# Designing a minibinder for an archaeal DUF192 protein

The surface covered by this binder combined an exposed strand edge, a loop rich in phenylalanines and a nearby tryptophan. It belonged to a DUF192 domain-containing protein from Archaea.

The target's sequence: MIQNKTKNKILTDESKLLSNPWEQSKGLMFSKKKGDYGLIFDFGKERQVSLHMFFVFYSIDVLFLDSNKKVVDMKQGFKPFTTYTAKKRVKYVLELPNKVISLTNTSLGDLISIK

The starting minibinder, 94 residues long: GDNVVAFAGRPLPEQVEAAAEVVRRAMGGESERTAVRELKSLVRAYPETAAERGEESEFDPEELSEEELDRIAEEVLRVMSIMLRQQAEAEAAQ

Backbone model:
Amino acid sequence: MIQNKTKNKILTDESKLLSNPWEQSKGLMFSKKKGDYGLIFDFGKERQVSLHMFFVFYSIDVLFLDSNKKVVDMKQGFKPFTTYTAKKRVKYVLELPNKVISLTNTSLGDLISIK
Amino acid sequence: GDNVVAFAGRPLPEQVEAAAEVVRRAMGGESERTAVRELKSLVRAYPETAAERGEESEFDPEELSEEELDRIAEEVLRVMSIMLRQQAEAEAAQ
């Protein structure tokens, strides 16, 4: 479960931790789970992170978190075949279903809990 | 710390594997022009591949100009070269 503690909103009920970005494409490709769930990238320390949506057929929302799990950058409606570089160095990236950021009123500075 | 380049979302595995093969050949000395041409072919095939999985695609390469397709293919080549080098370095360190 991923939760916005500041807004007291659940971002997703189910989540999966991926520590190797390359493994993410394989793990998700073989998962047949239906419904909304989040992906959690833990990079071990704060890093400059760039994401790309090559060969992805749908849009997602993305949260970028510092070491304290505070939202320091966001990308809403991240579209297929585009790239995005986080504006701050981050330790975590959360990939969420499209529109979750707007539906939960999630903002820069919010604190995120990952259970 | 090092910069990280990562996939987001759930990419189509057939396309990722095919693109990785093209990029590996380019890293091994095949021309960039050849790699860009092959990657454009994979990008153009994306909606058919998604349809074979029963998925609707938000992406339609027929709406893009040749210049836009070139840019996408060049960016795929650049980004995936970085990712494959990072993977090879991680494997060598084990």

The binder's strand paired with target Q48, S50 and H52, while its helices and loops gathered around target W22, F54, F55, F57 and F81. Each step edited the parent sequence, meaning the best design up to that point. All structures, and all verdicts on whether binding rose, fell or held, were computed rather than measured.

## 1. V4->W, R10->I, Y46->V and V76->I

With V4->W, R10->I, Y46->V and V76->I, predicted affinity rose. On the binder's strand, W4 kept the backbone pairing but left target R47. In the following loop, I10 added a hydrophobic contact with target M29.

In helix 2, the smaller V46 gave up tyrosine's hydrogen bonds to the target backbone, while binder L42 and V43 gained target F55. In helix 3, I76 reached beyond target F54 to F55 and F81. Better nonpolar packing may explain the gain, though no edit was isolated. All four were carried forward.

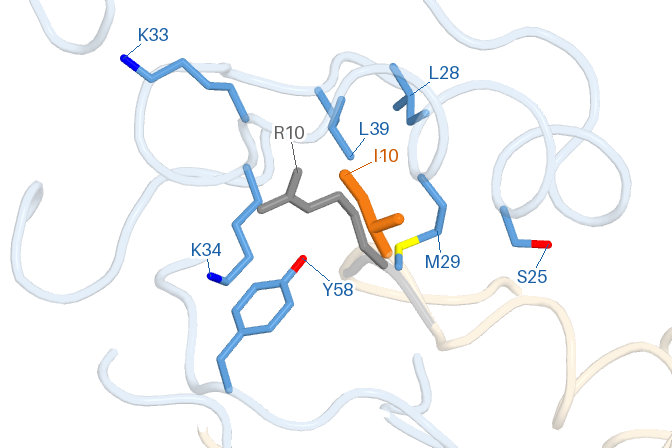
R10->I, with the old side chain gray, the new one orange, and target residues including L28, M29 and Y58 blue. Dashes in these pictures mark polar contacts in a single prediction; the text counts only contacts that most of the models share.

## 2. Q87->L

Q87->L scored level with the parent sequence and was not kept. Both side chains lay against target W22 from helix 3, so the amide was apparently dispensable.

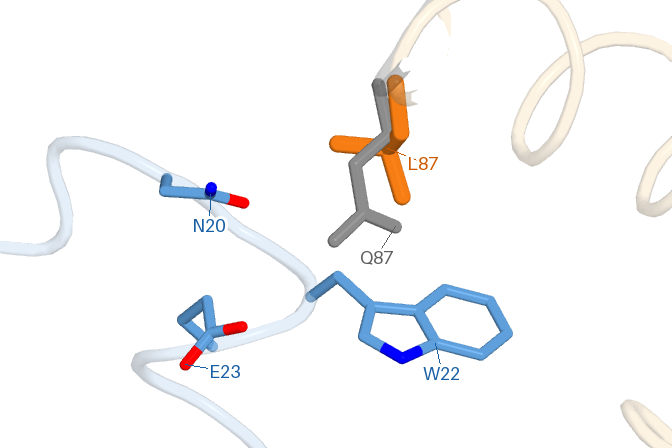
Q87->L beside target N20, W22 and E23.

## 3. L12->P, V43->I, V79->Y and M80->A

The combination of L12->P, V43->I, V79->Y and M80->A was predicted to bind worse. Proline has no backbone NH to donate, and binder loop position 12 lost its hydrogen bond with target F55. Binder I43 also left that ring. In helix 3, Y79 added target T83, but A80 fell short of target W22. Any of these losses could have contributed.

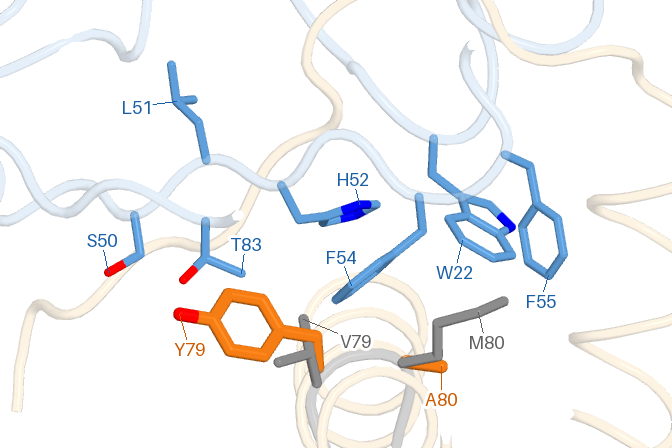
V79->Y and M80->A with target W22, H52, F54 and T83.

## 4. I76->W

Predicted affinity fell steeply with I76->W. Tryptophan still met target F54 and F55 but lost F81, and binder F7 and M83 came away from target H52. The large, rigid ring probably fitted poorly and displaced its surroundings.

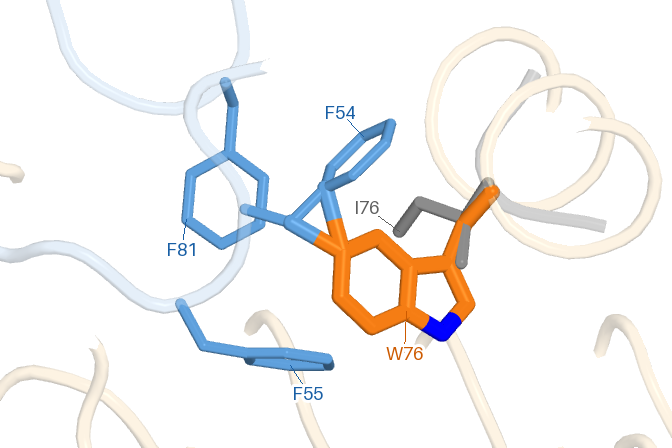
I76->W among target F54, F55 and F81.

## 5. D2->E, V43->I, S57->V and Q87->L

D2->E, V43->I, S57->V and Q87->L left predicted affinity about unchanged, and the parent sequence stayed. Near the binder's N terminus, E2 lost aspartate's salt bridges to target K45 and R89. Binder I43 left target F55, V57 only grazed target F57, and L87 remained on target W22. Either the losses mattered little, or gains such as a hydrogen bond from binder N3 to target S50 offset them.

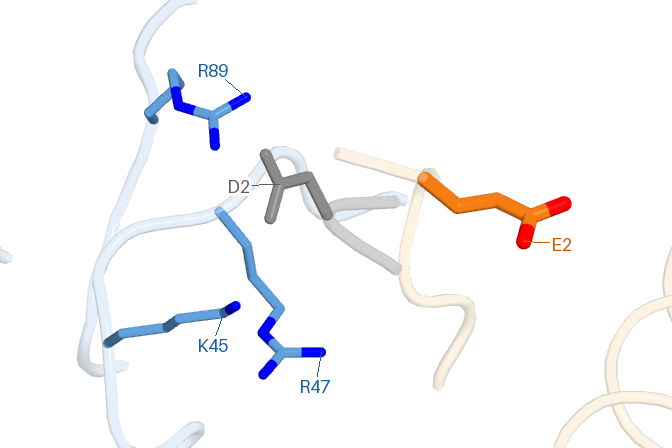
D2->E near target K45, R47 and R89.

## 6. L12->A

By the model, L12->A was about as likely to bind as the parent sequence, and it was set aside. Unlike the earlier proline, alanine preserved the backbone hydrogen bond with target F55, and it still touched target F57. The backbone may matter more here than side-chain size.

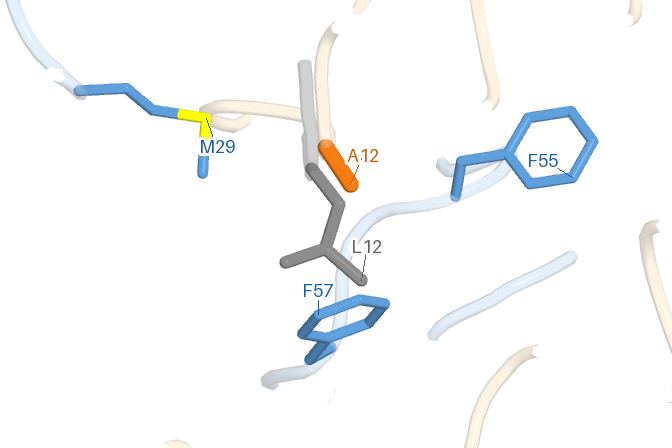
L12->A with target M29, F55 and F57.

## 7. W4->R, P11->H, P13->F and A50->M

The design carrying W4->R, P11->H, P13->F and A50->M scored below the parent sequence. Binder R4 kept the strand pairing but brought a positive charge close to target R47. In the binder's loop, H11 lost target F55, and I10 lost its hydrogen bond to target Y58. In the helices, F13 added target K26 and M50 stayed on target F57. Repulsion and a loosened loop were both plausible causes.

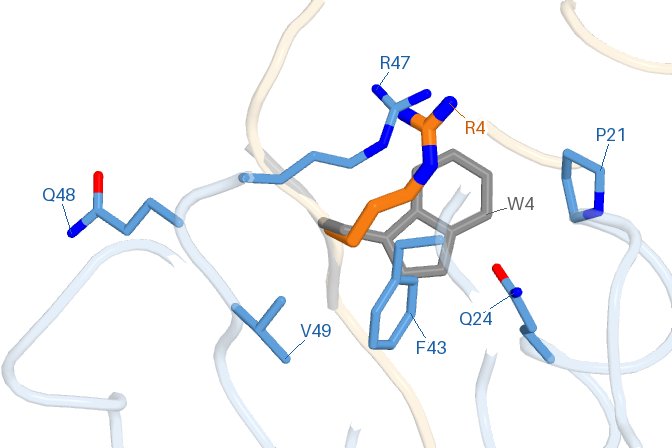
W4->R beside target F43, R47 and Q48.

## 8. F7->L, A8->D, Q15->I and A50->K

F7->L, A8->D, Q15->I and A50->K made the design far less likely to bind, by the model. The binder could not be placed reliably, so its new contacts were unknown. In the parent sequence, A8 nestled against target L51, M53 and F78. Burying a carboxylate there should be costly, but the other edits also altered residues that had touched target aromatics.

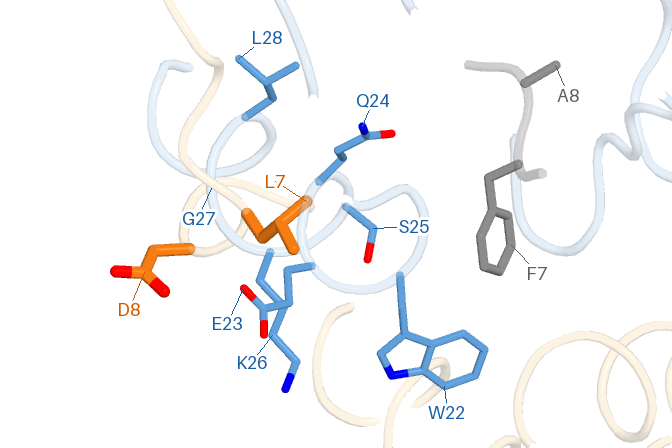
F7->L and A8->D, laid onto the parent's pose, near target residues W22 through L28.

## 9. I76->Q

Predicted affinity was lower with I76->Q. Glutamine retained target F54 and F55 but, like tryptophan, missed F81. A polar amide seemed a poor substitute for hydrocarbon among these rings.

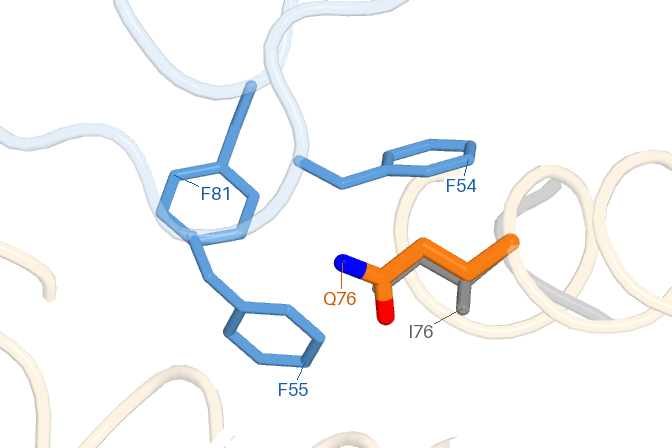
I76->Q facing target F54, F55 and F81.

## 10. N3->L, W4->V, I72->M and I76->M

Together, N3->L, W4->V, I72->M and I76->M scored on a par with the parent sequence and were not adopted. Binder L3 leaned on target Q48, and V4 maintained the strand pairing. In helix 3, M72 stayed on target F81, while M76 kept target F54, F55 and F81. A flexible nonpolar chain could apparently stand in for isoleucine.

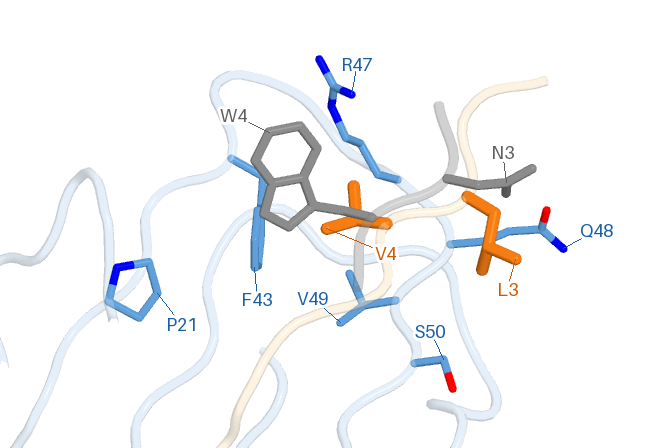
W4->V and N3->L along target F43, R47, Q48 and S50.

## 11. P11->A, L12->A, E17->K and I76->S

With P11->A, L12->A, E17->K and I76->S, the design was predicted to bind much worse. Binder A11 only brushed target F55 and V56, and A12 lost the backbone bond it had kept as a lone edit. K17, in helix 1, made no lasting contact, while the small, polar S76 retained only target F54. Losing both proline's rigidity and the helix 3 packing may have been responsible.

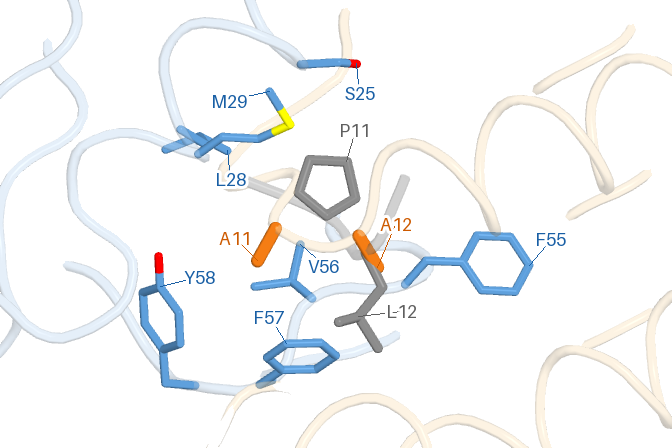
P11->A and L12->A beside target F55, V56 and F57.

## 12. E17->Q

Predicted affinity rose sharply with E17->Q, which joined the parent sequence. From helix 1, glutamate had only skimmed target K26, and glutamine had no stable partner, so local contacts did not explain the gain. Elsewhere, binder A6 gained target F41, and the backbone of binder F7 bonded to target Q24, though other contacts disappeared. Removing the charge may have acted indirectly.

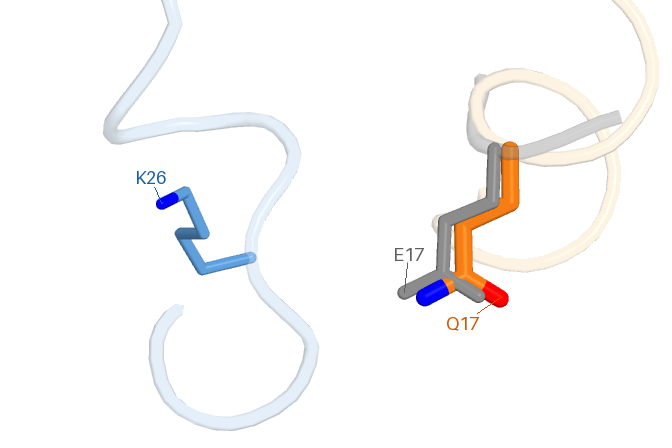
E17->Q near target K26.

## 13. V16->E

V16->E scored far below the new parent sequence. Valine had rested against target W22, S25 and F55 from helix 1. Glutamate held none of them, and binder F7 also lost target W22. This largely aromatic niche probably could not accommodate a charge.

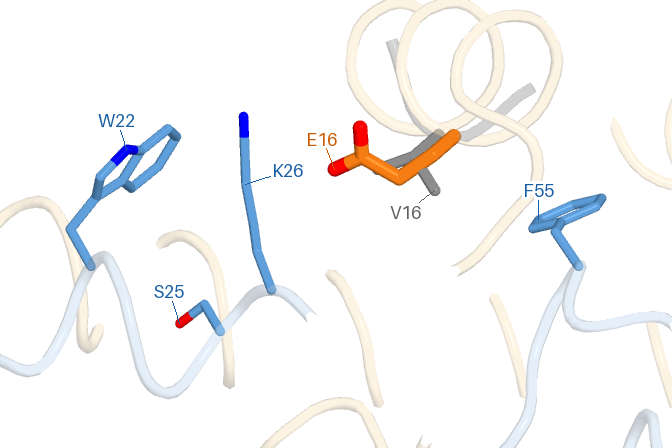
V16->E with target W22, S25, K26 and F55.

## 14. A8->M, L12->F, V43->W and E58->D

After A8->M, L12->F, V43->W and E58->D, the model found binding much less likely. No trustworthy arrangement of the complex emerged. The larger side chains may have crowded the interface, for instance where binder A8 had met target L51, M53 and F78. Shortening binder loop residue E58 might also have broken its hydrogen bonds to target S59.

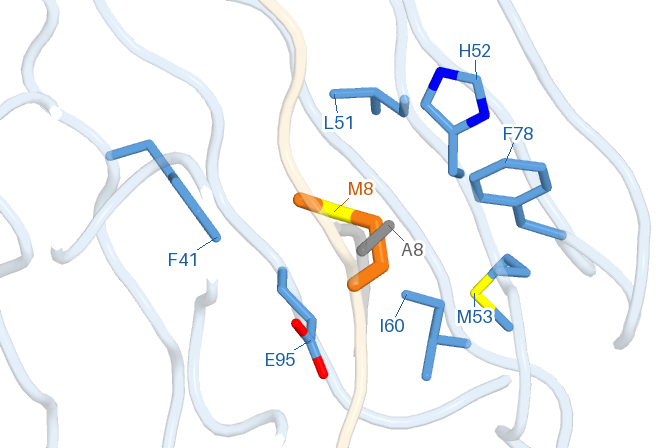
A8->M among target L51, H52, M53 and F78.

## 15. W4->V, I10->A, L42->M and V43->I

W4->V, I10->A, L42->M and V43->I lowered predicted affinity. Binder A10 kept its backbone bond to target Y58 but lost target M29, F30 and L39. Binder V4 stayed paired, and M42 held target F55 while I43 left it. Since V4 and I43 had appeared in neutral steps, the lost packing at position 10 was a reasonable but unproven suspect.

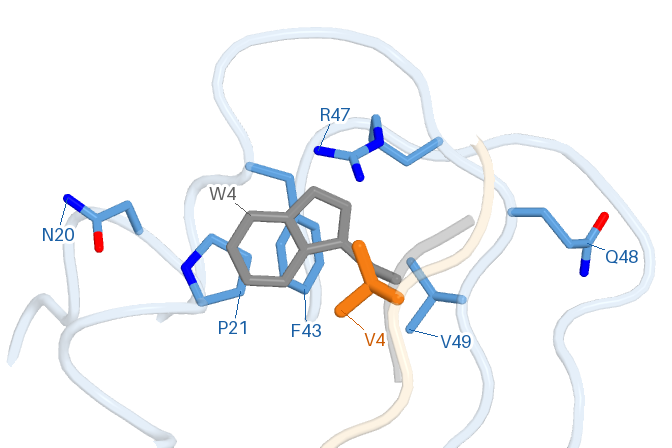
W4->V near target P21, F43, R47 and V49.

## 16. F7->I

The F7->I variant was predicted to bind worse. On the binder's strand, phenylalanine had touched target W22, Q24, S25 and H52, with a backbone bond to Q24. Isoleucine met only target F54. The broad, flat ring seemed to supply something that hydrophobicity alone did not.

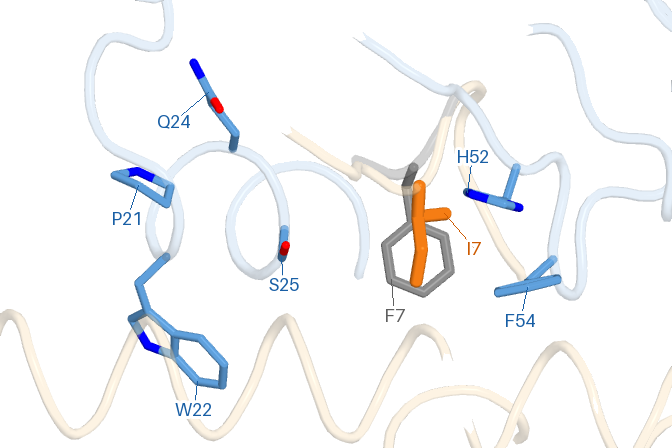
F7->I with target W22, Q24, H52 and F54.

## 17. N3->L, E21->S, V43->I and I76->F

Predicted affinity was far lower with N3->L, E21->S, V43->I and I76->F. Binder L3 added target V49, S21 stayed off the interface, and I43 kept its partners. Binder F76 lost target F81, and F7 lost target W22. This echoed the poor fit inferred for tryptophan at position 76, although phenylalanine was not tested alone.

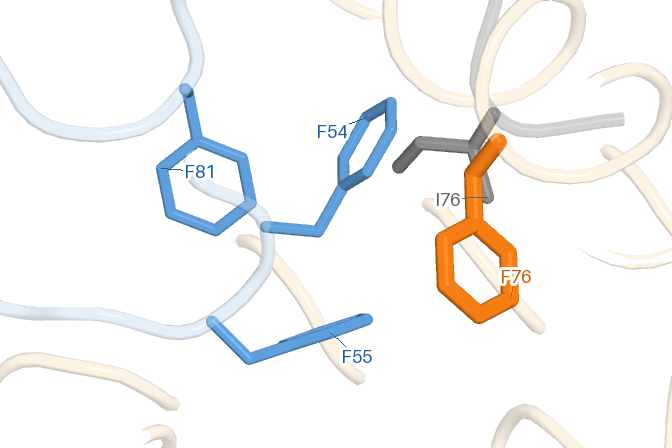
I76->F among target F54, F55 and F81.

## What this target wants

The best design came from step 12 and scored far above the start, with a confidently predicted interface. It carried V4->W, R10->I, E17->Q, Y46->V and V76->I.

Its sequence: GDNWVAFAGIPLPEQVQAAAEVVRRAMGGESERTAVRELKSLVRAVPETAAERGEESEFDPEELSEEELDRIAEEILRVMSIMLRQQAEAEAAQ

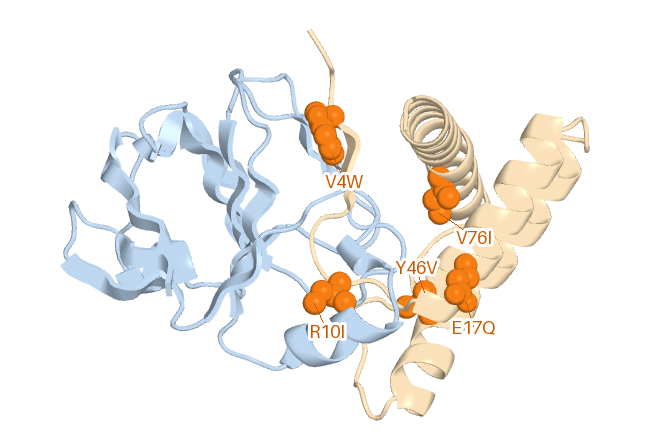
The final complex, with the target pale blue, the binder pale orange, and side chains that differ from the start as orange spheres.

The predictions favored backbone pairing with target Q48, S50 and H52 through binder positions 4, 6 and 8, and with target F55 and F57 through positions 12 and 58. Around that framework, single edits supported an aromatic ring at binder position 7, a compact nonpolar residue at 16, neutral glutamine over glutamate at 17, and isoleucine at 76, spanning target F54, F55 and F81.

Combined edits suggested, less firmly, keeping binder position 8 small, 10 large and hydrophobic, and 11 a proline, with methionine acceptable at 76. Alanine at 12 and leucine at 87 were tolerated.

The predictions disfavored a negative charge at binder position 16 and aromatic or polar side chains at 76. More tentatively, they argued against proline at 12, bulk or charge at 8, and a positive side chain beside target R47.